Client: The target is a putative acetyltransferase from Actinomycetes: MNPLISDRLRLRELRDEDLTDLVAWWQDPEVSISQGMGPLHPRPAAAIAEQFRAWCSNQGNDAGLVVTSREDGTVLGHVALFGATVHSRAATFAIMIGPPHQGRGYGTEATRLMLRYGFAELGLHRIQLGVMAYNERGIAAYKKAGFVEEGRAREAVHRNGTWYDQVHMGILAHEWQTTTSPTT

The starting nanobody, numbered sequentially, is: EVQLLESGGGEVQPGGSLRLSCAASGFTFSKAFMSWYRQAPGKQREWVSIIYPSGYADYAESVKGRFTISRDNAKNTLYLQMSSLRAEDTAVYYCARPNPFSFYSGDLDADYWGQGTLVTVKP

Backbone model:
Amino acid sequence: MNPLISDRLRLRELRDEDLTDLVAWWQDPEVSISQGMGPLHPRPAAAIAEQFRAWCSNQGNDAGLVVTSREDGTVLGHVALFGATVHSRAATFAIMIGPPHQGRGYGTEATRLMLRYGFAELGLHRIQLGVMAYNERGIAAYKKAGFVEEGRAREAVHRNGTWYDQVHMGILAHEWQTTTSPTT
Amino acid sequence: EVQLLESGGGEVQPGGSLRLSCAASGFTFSKAFMSWYRQAPGKQREWVSIIYPSGYADYAESVKGRFTISRDNAKNTLYLQMSSLRAEDTAVYYCARPNPFSFYSGDLDADYWGQGTLVTVKP
Repeated sequence: MNPLISDRLRLRELRDEDLTDLVAWWQDPEVSISQGMGPLHPRPAAAIAEQFRAWCSNQGNDAGLVVTSREDGTVLGHVALFGATVHSRAATFAIMIGPPHQGRGYGTEATRLMLRYGFAELGLHRIQLGVMAYNERGIAAYKKAGFVEEGRAREAVHRNGTWYDQVHMGILAHEWQTTTSPTT
Repeated sequence: EVQLLESGGGEVQPGGSLRLSCAASGFTFSKAFMSWYRQAPGKQREWVSIIYPSGYADYAESVKGRFTISRDNAKNTLYLQMSSLRAEDTAVYYCARPNPFSFYSGDLDADYWGQGTLVTVKP
């Protein structure tokens, strides 16, 4: 069983040719506003590429992987599990699906695949995330994948003169096992 | 074990210059993002500057044009060259190693911090 493959997706290592799309998507306002908690701060493409290389170095306890289509190898986005410790066996999840590929269920499928990887292959106990309260699509996709809302950091992020809540969500290994158990 | 040890703080007259150093150990320095923060008396800690493994640097608006961050990967050392110092630059300066995944949020949060070095700019 390959822990990095789902019905339509393959998670793989970063390749240099992926960076053109990933960098462009990361800086697309549709992505950066919904994903970023800090100020919108345009940076040179080479600096953003360097960030993706760091995220995908896969040294230590973190995992950063490129989401690709199994059909034709098209780059669809990026997923990560980071901040894991041996003591607590908990990691933070992050995902970006490129704007041309959104709305096709890839976000939910990639999230489920990364949960399986994190729980079944990496042996994590807990996977968590933060998401902007206004990112209703993101919250809905995470709930569909099994995440549970655990609280809010009120007015935690400043954007364009307004303060916004950050929603905290999590899923435990035993909750994930229950969602993967046969029912019929 | 990650260690960050700052040095080079002290007293200086307005318009003067100082160079801060940070000796790093316990990780592959050449592949790390590195940052400086500062905390003035009675104020919250604020970000000052970041340098990427490649040497690309960025700065808080308040110090842009006056401060220069640099790194010597052969010596595992981070630097902050401060010039045209002002009274409002008086603070404890901290060397920090950010987690690159905190860039997902745009916040330059850090996993490891030095103990700090005091810079005093006389009135």

Consultant: Every structure and outcome here is a computational prediction, with no experimental confirmation.

Client: What does changing the binder's Phe103 to Leu do? This CDR3 ring lies against target Gln51 and Trp55.

Consultant: The candidate ranks higher and becomes the parent sequence. Leucine keeps Gln51 but loses Trp55, while binder Tyr56 gains target Arg43. These contacts don't clearly explain the improvement.

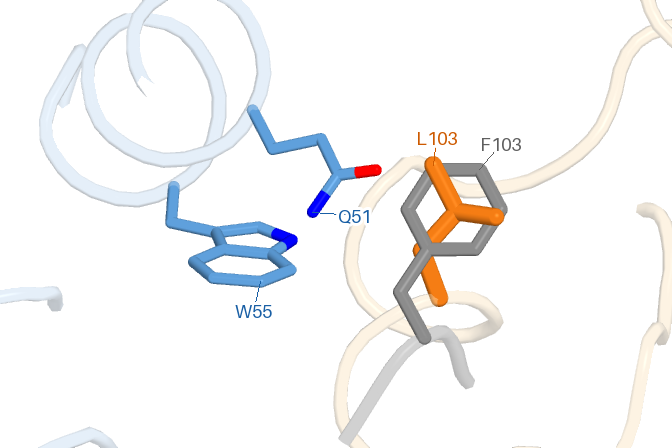
Phe103 to Leu beside target Gln51 and Trp55, with the old side chain gray, the new orange and the target's residues blue. In every panel, a dashed line is a polar contact in that particular model; some don't hold up in repeat predictions, and the text doesn't count them.

Client: What about Phe33 to Tyr in CDR1 with Phe101 to Trp in CDR3? Phe33 touches target Ala54; Phe101 touches target Trp55, Asp62, Ala80 and Phe82.

Consultant: Computed binding goes down sharply, and no reliable pose emerges. Tryptophan may be too bulky for that mostly hydrophobic patch, but either substitution could be responsible.

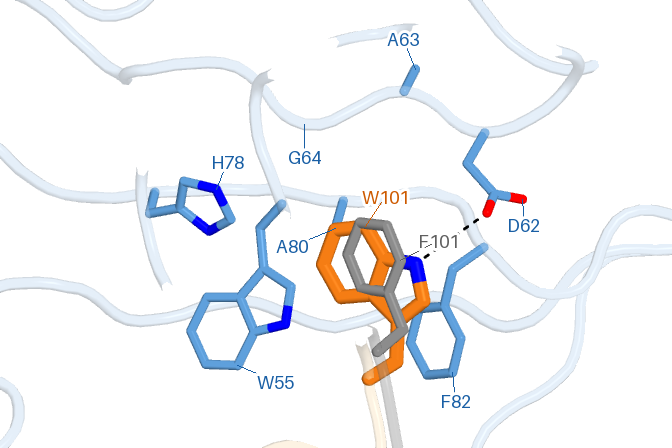
Phe101 to Trp among target Trp55, Asp62, Ala80 and Phe82.

Client: And Tyr56 to Phe in CDR2, where the ring rests on target Arg43, Pro44 and Ala47?

Consultant: It is a far poorer predicted binder, with uncertain placement. Only the hydroxyl is removed, so it seems to matter, although the contacts don't show why.

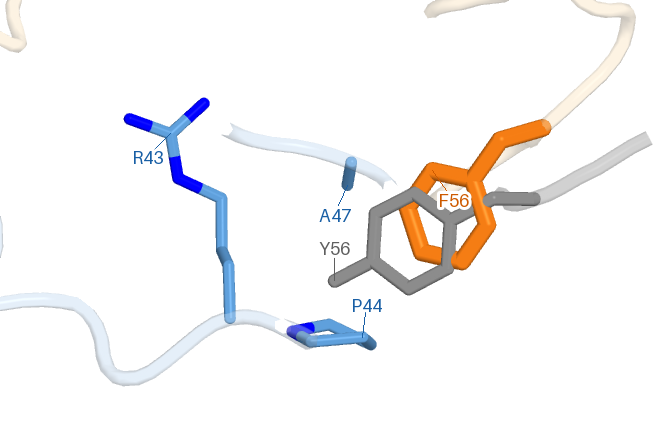
Tyr56 to Phe near target Arg43, Pro44 and Ala47.

Client: How do Asp58 to Glu and Pro98 to Ile fare? Asp58 in CDR2 forms a salt bridge with target Arg43; Pro98 in CDR3 has no consistent target partner.

Consultant: The calculation favors the pair, and both enter the parent sequence. Glu58 keeps the bridge and also lies against Arg43, which binder Tyr56 releases. Ile98 makes no lasting contact. The longer acid may reach arginine more comfortably, or isoleucine may alter the loop; their effects aren't separated.

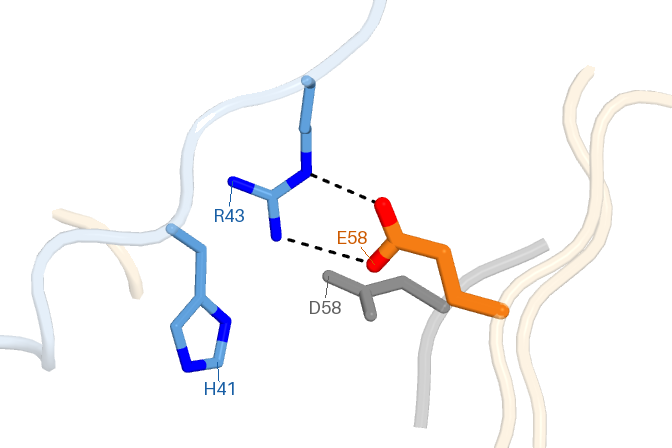
Asp58 to Glu beside target His41 and Arg43.

Client: Take Phe33 to Leu with Pro100 to Gln. Phe33 now touches target Glu50, Gln51 and Ala54. Pro100 touches that alanine too, and its backbone hydrogen-bonds to target Trp55.

Consultant: This candidate ranks far lower and can't be placed reliably. Losing either the broad aromatic face or proline's rigidity could spoil the fit against that helix.

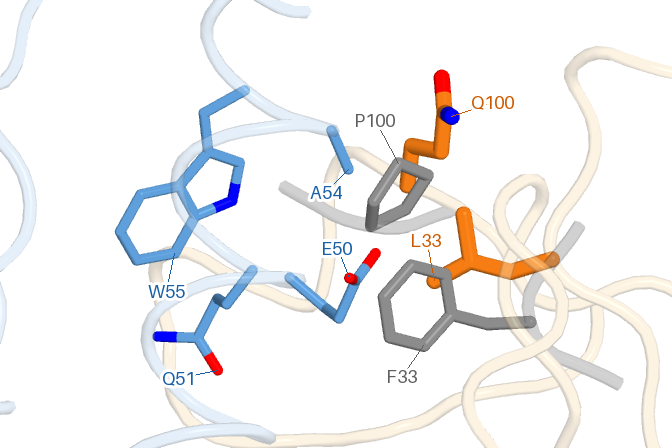
Pro100 to Gln and Phe33 to Leu by target Glu50, Gln51, Ala54 and Trp55.

Client: What of Tyr52 to Val with Ser54 to Lys in CDR2? Tyr52 contacts target Ala47 and Glu50 and hydrogen-bonds to Gln51. Ser54 bonds to target Glu50 through backbone and side chain.

Consultant: Expect a much weaker binder. Valine touches only Glu50. Lysine keeps the backbone bond and leans on Glu50, but loses the side-chain bond and approaches target Arg53. Lost bonds and charge repulsion could both contribute.

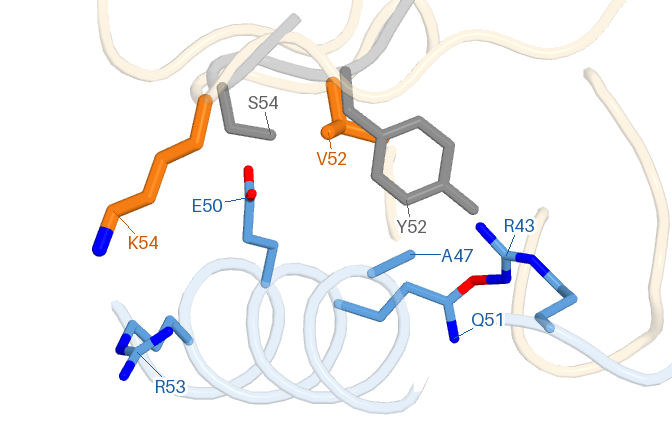
Tyr52 to Val and Ser54 to Lys near target Ala47, Glu50, Gln51 and Arg53.

Client: And Leu103 to Thr, where leucine touches target Gln51?

Consultant: The calculation strongly disfavors it. Threonine hydrogen-bonds to Gln51, while binder Tyr52 loses its bond to that residue. A new polar group may simply compete for an occupied partner.

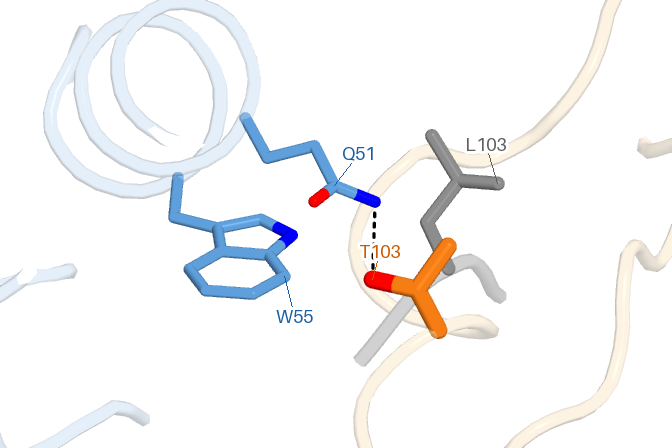
Leu103 to Thr beside target Gln51 and Trp55.

Client: Consider Glu58 to Val with Phe101 to Asp. Glu58 pairs with target Arg43, and Phe101 sits against target Trp55, Asp62 and Phe82.

Consultant: Computed binding goes far down, without a dependable pose. Valine cannot form a salt bridge, and aspartate would bring negative charge near Asp62; either could hurt.

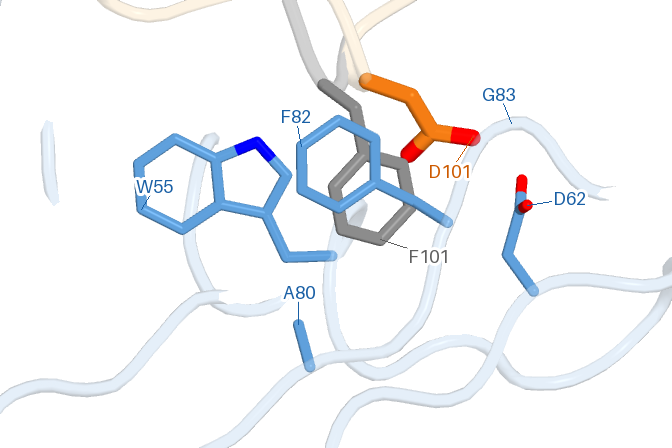
Phe101 to Asp, overlaid on the parent pose, near target Trp55, Asp62 and Phe82.

Client: What about Phe101 to Leu, on that same patch, with Gly106 to Ala? This CDR3 glycine has no regular target contact.

Consultant: The pair ranks much lower. Yet leucine keeps the same partners, alanine reaches target Met37, and binder Asn99 gains a hydrogen bond to target Asp62. The contacts don't explain the drop; perhaps leucine fills the space less well, or alanine restricts the loop.

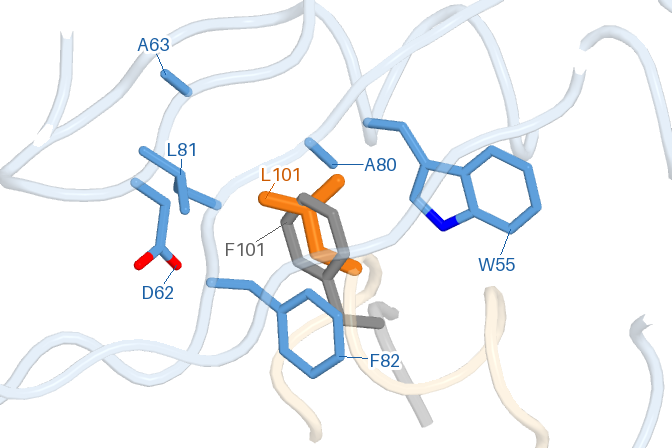
Leucine replacing binder Phe101 among target Trp55, Asp62 and Phe82.

Client: How about Pro53 to Tyr with Tyr104 to Ile? Pro53 in CDR2 grazes target Glu50. Tyr104 in CDR3 nestles among target Trp26, Trp55, His78 and Ala94, hydrogen-bonding to the histidine.

Consultant: That gives a much poorer predicted binder with no settled placement. Isoleucine lacks both the ring and the hydroxyl suited to this aromatic pocket, though replacing proline may also cost.

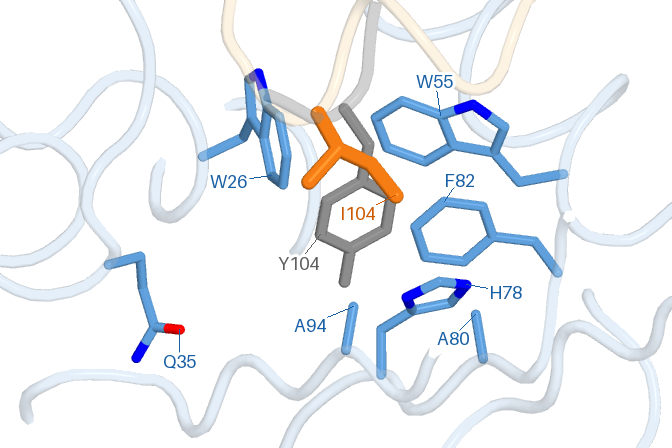
Tyr104 to Ile among target Trp26, Trp55, His78 and Ala94.

Client: And Lys31 to Thr with Leu103 to Phe? Lys31 in CDR1 has no stable target contact, while Leu103 touches target Gln51.

Consultant: Computed binding goes up, so the parent sequence takes both. Thr31 has no regular partner either, and Phe103 touches Gln51 and regains target Trp55. Binder Tyr104 adds target Ala80 and Phe82, and binder Ser105 adds target Met37. CDR3 may sit more snugly, but leucine is favored in the starting background, so the credit can't go to phenylalanine alone.

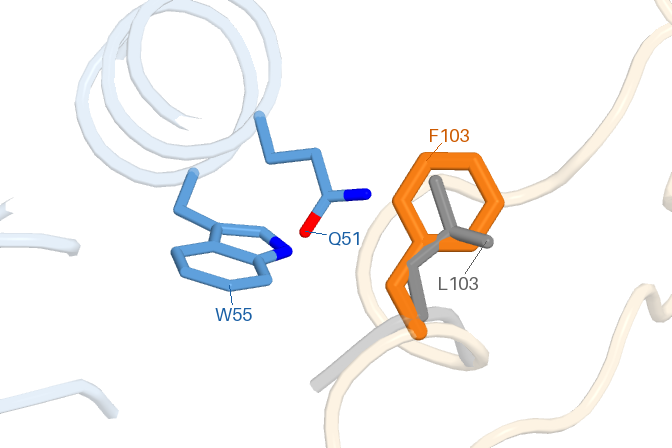
Leu103 to Phe beside target Gln51 and Trp55.

Client: What happens with Phe101 to Tyr and Ser105 to Tyr? Phe101 still meets target Trp55, Asp62 and Phe82. Ser105 touches target Met37 and bonds backbone to backbone with Gly38.

Consultant: They are heavily disfavored by the calculation. Tyr101 keeps those partners and adds a hydrogen bond to the Trp55 backbone. Tyr105 touches Met37 and Phe82 but loses the Gly38 bond. That loss, or extra bulk at either position, may outweigh the gains.

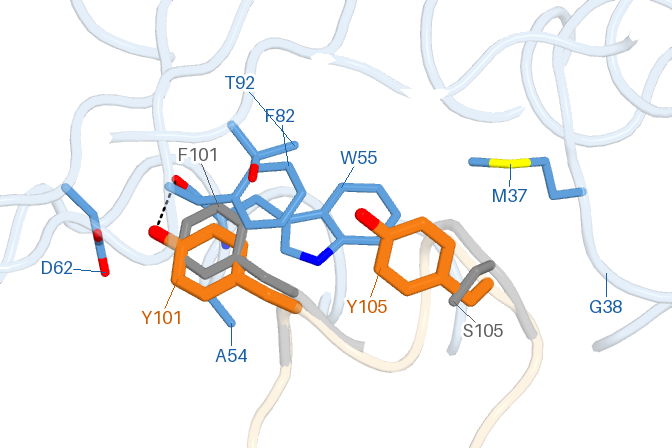
Phe101 to Tyr and Ser105 to Tyr near target Met37, Gly38, Trp55, Asp62 and Phe82.

Client: And Pro53 to Thr alone, given how lightly proline brushes target Glu50?

Consultant: It ranks far lower. Threonine's contact is just as faint, but other contacts rearrange. Binder Tyr52 loses its bond to target Gln51, and binder Tyr56 trades target Pro44 for Ala46 and Glu50. In CDR3, Phe103 gains target Arg43 and Ser105 loses target Met37. Proline probably holds CDR2 in shape.

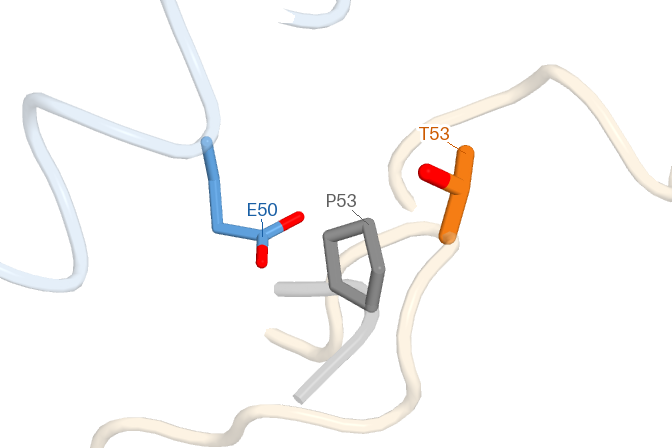
Pro53 to Thr beside target Glu50.

Client: What about Pro53 to Asn with Gly106 to Thr? The old residues just skim target Glu50 and Gly38, respectively.

Consultant: This candidate is expected to bind much more weakly. The pose shifts, with Asn53 still skimming Glu50 and Thr106 touching target Met37 and bonding to the target's Pro39 backbone. Binder Tyr52 switches its bond from target Gln51 to Arg43, and binder Ser54 loses its backbone bond to Glu50. Either loop may have changed shape.

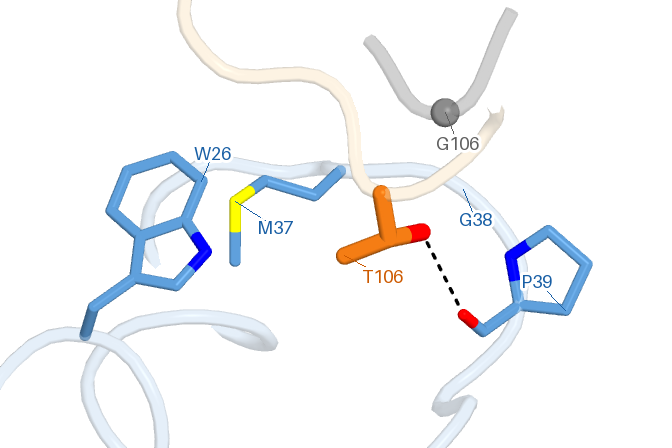
Gly106 to Thr near target Met37, Gly38 and Pro39.

Client: Take Tyr52 to Phe with Phe101 to Glu. Tyr52 bonds to target Gln51, and Phe101 lies against target Trp55, Asp62 and Phe82.

Consultant: Computed binding goes down steeply, leaving the pose uncertain. Phenylalanine lacks the hydroxyl for that bond, and glutamate would face aromatic rings and another acid; both are plausible causes.

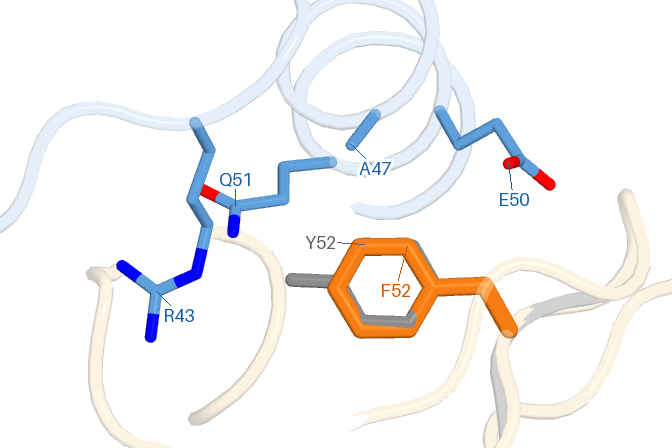
Tyr52 to Phe, overlaid on the parent pose, near target Ala47, Glu50 and Gln51.

Client: How do Tyr104 to Thr and Ser105 to Arg fare? Tyr104 fills the pocket around target His78, and Ser105 adjoins target Met37 and Gly38.

Consultant: They rank far below the parent sequence, with no trustworthy pose. Threonine probably leaves the pocket underfilled, and arginine may crowd its edge.

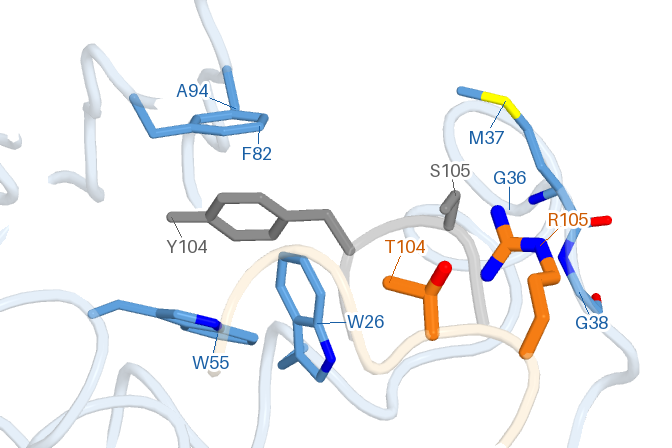
Tyr104 to Thr and Ser105 to Arg, overlaid on the parent pose, near target Trp26, Met37, Gly38 and Trp55.

Client: And Tyr104 to Trp alone? Tyrosine touches target Trp26, Trp55, His78, Ala80, Phe82 and Ala94.

Consultant: It is a far poorer predicted binder. Tryptophan reaches target Ile95 but loses Ala80, Phe82 and the hydrogen bond to His78, while binder Ser105 loses target Met37. The pocket seems to need tyrosine's particular shape and hydroxyl.

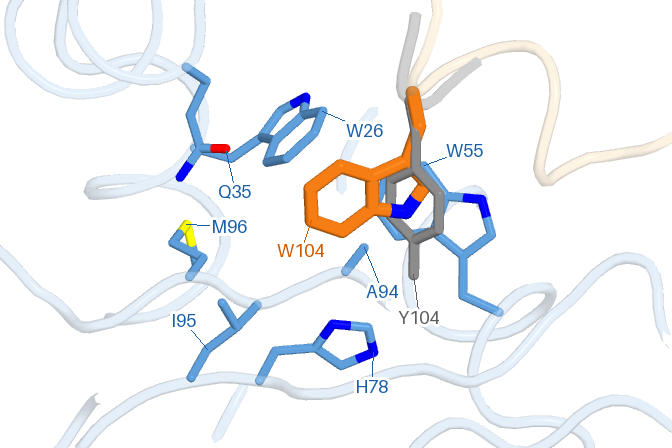
Tyr104 to Trp among target Trp26, Trp55, His78, Ala94 and Ile95.

Client: What of Glu58 to Asp with Phe101 to Thr? Glu58 bridges to target Arg43, and Phe101 covers target Trp55, Asp62 and Phe82.

Consultant: The calculation strongly disfavors this pair and finds no firm placement. Aspartate keeps the charge, so the missing ring is the likelier cause, though neither substitution is isolated.

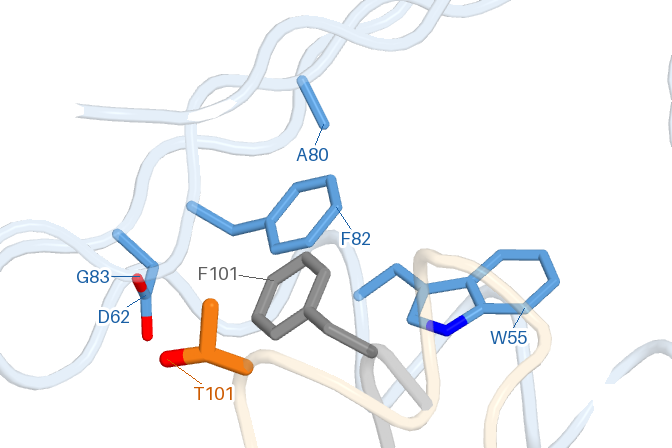
Phe101 to Thr, overlaid on the parent pose, near target Trp55, Asp62 and Phe82.

Client: Which candidate ranks highest overall?

Consultant: The one carrying Lys31 to Thr, Asp58 to Glu and Pro98 to Ile, with Phe103 restored. It ranks far above the start and has a confidently predicted interface: EVQLLESGGGEVQPGGSLRLSCAASGFTFSTAFMSWYRQAPGKQREWVSIIYPSGYAEYAESVKGRFTISRDNAKNTLYLQMSSLRAEDTAVYYCARINPFSFYSGDLDADYWGQGTLVTVKP

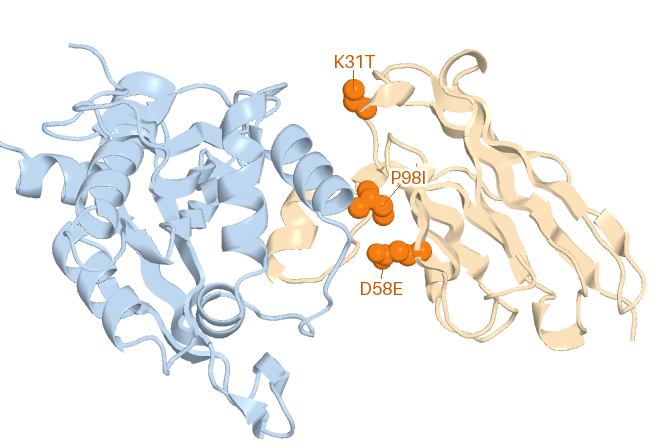
The whole complex, target pale blue and binder pale orange, with side chains differing from the start as orange spheres.

Client: So what does this target want from a binder?

Consultant: The predictions favor precisely sized aromatics in CDR3: Tyr104 in the pocket, hydrogen-bonded to target His78, and Phe101 against target Trp55 and Phe82. Every replacement of Phe101 ranks far lower, though always alongside another substitution. Binder position 103 suits hydrophobic phenylalanine or leucine, and the favored loop retains Pro100, Ser105 and Gly106.

Along the target's helix, they favor binder Phe33 on target Ala54, Tyr52 bonded to target Gln51, and Ser54 bonded to target Glu50. Nearby, they favor binder Tyr56 with its hydroxyl and an acid at 58 facing target Arg43.

They argue against acids at binder position 101, threonine at 103, resizing Tyr104, and replacing Pro53, however little it touches. New contacts alone don't ensure better predicted binding, especially when existing hydrogen bonds are lost.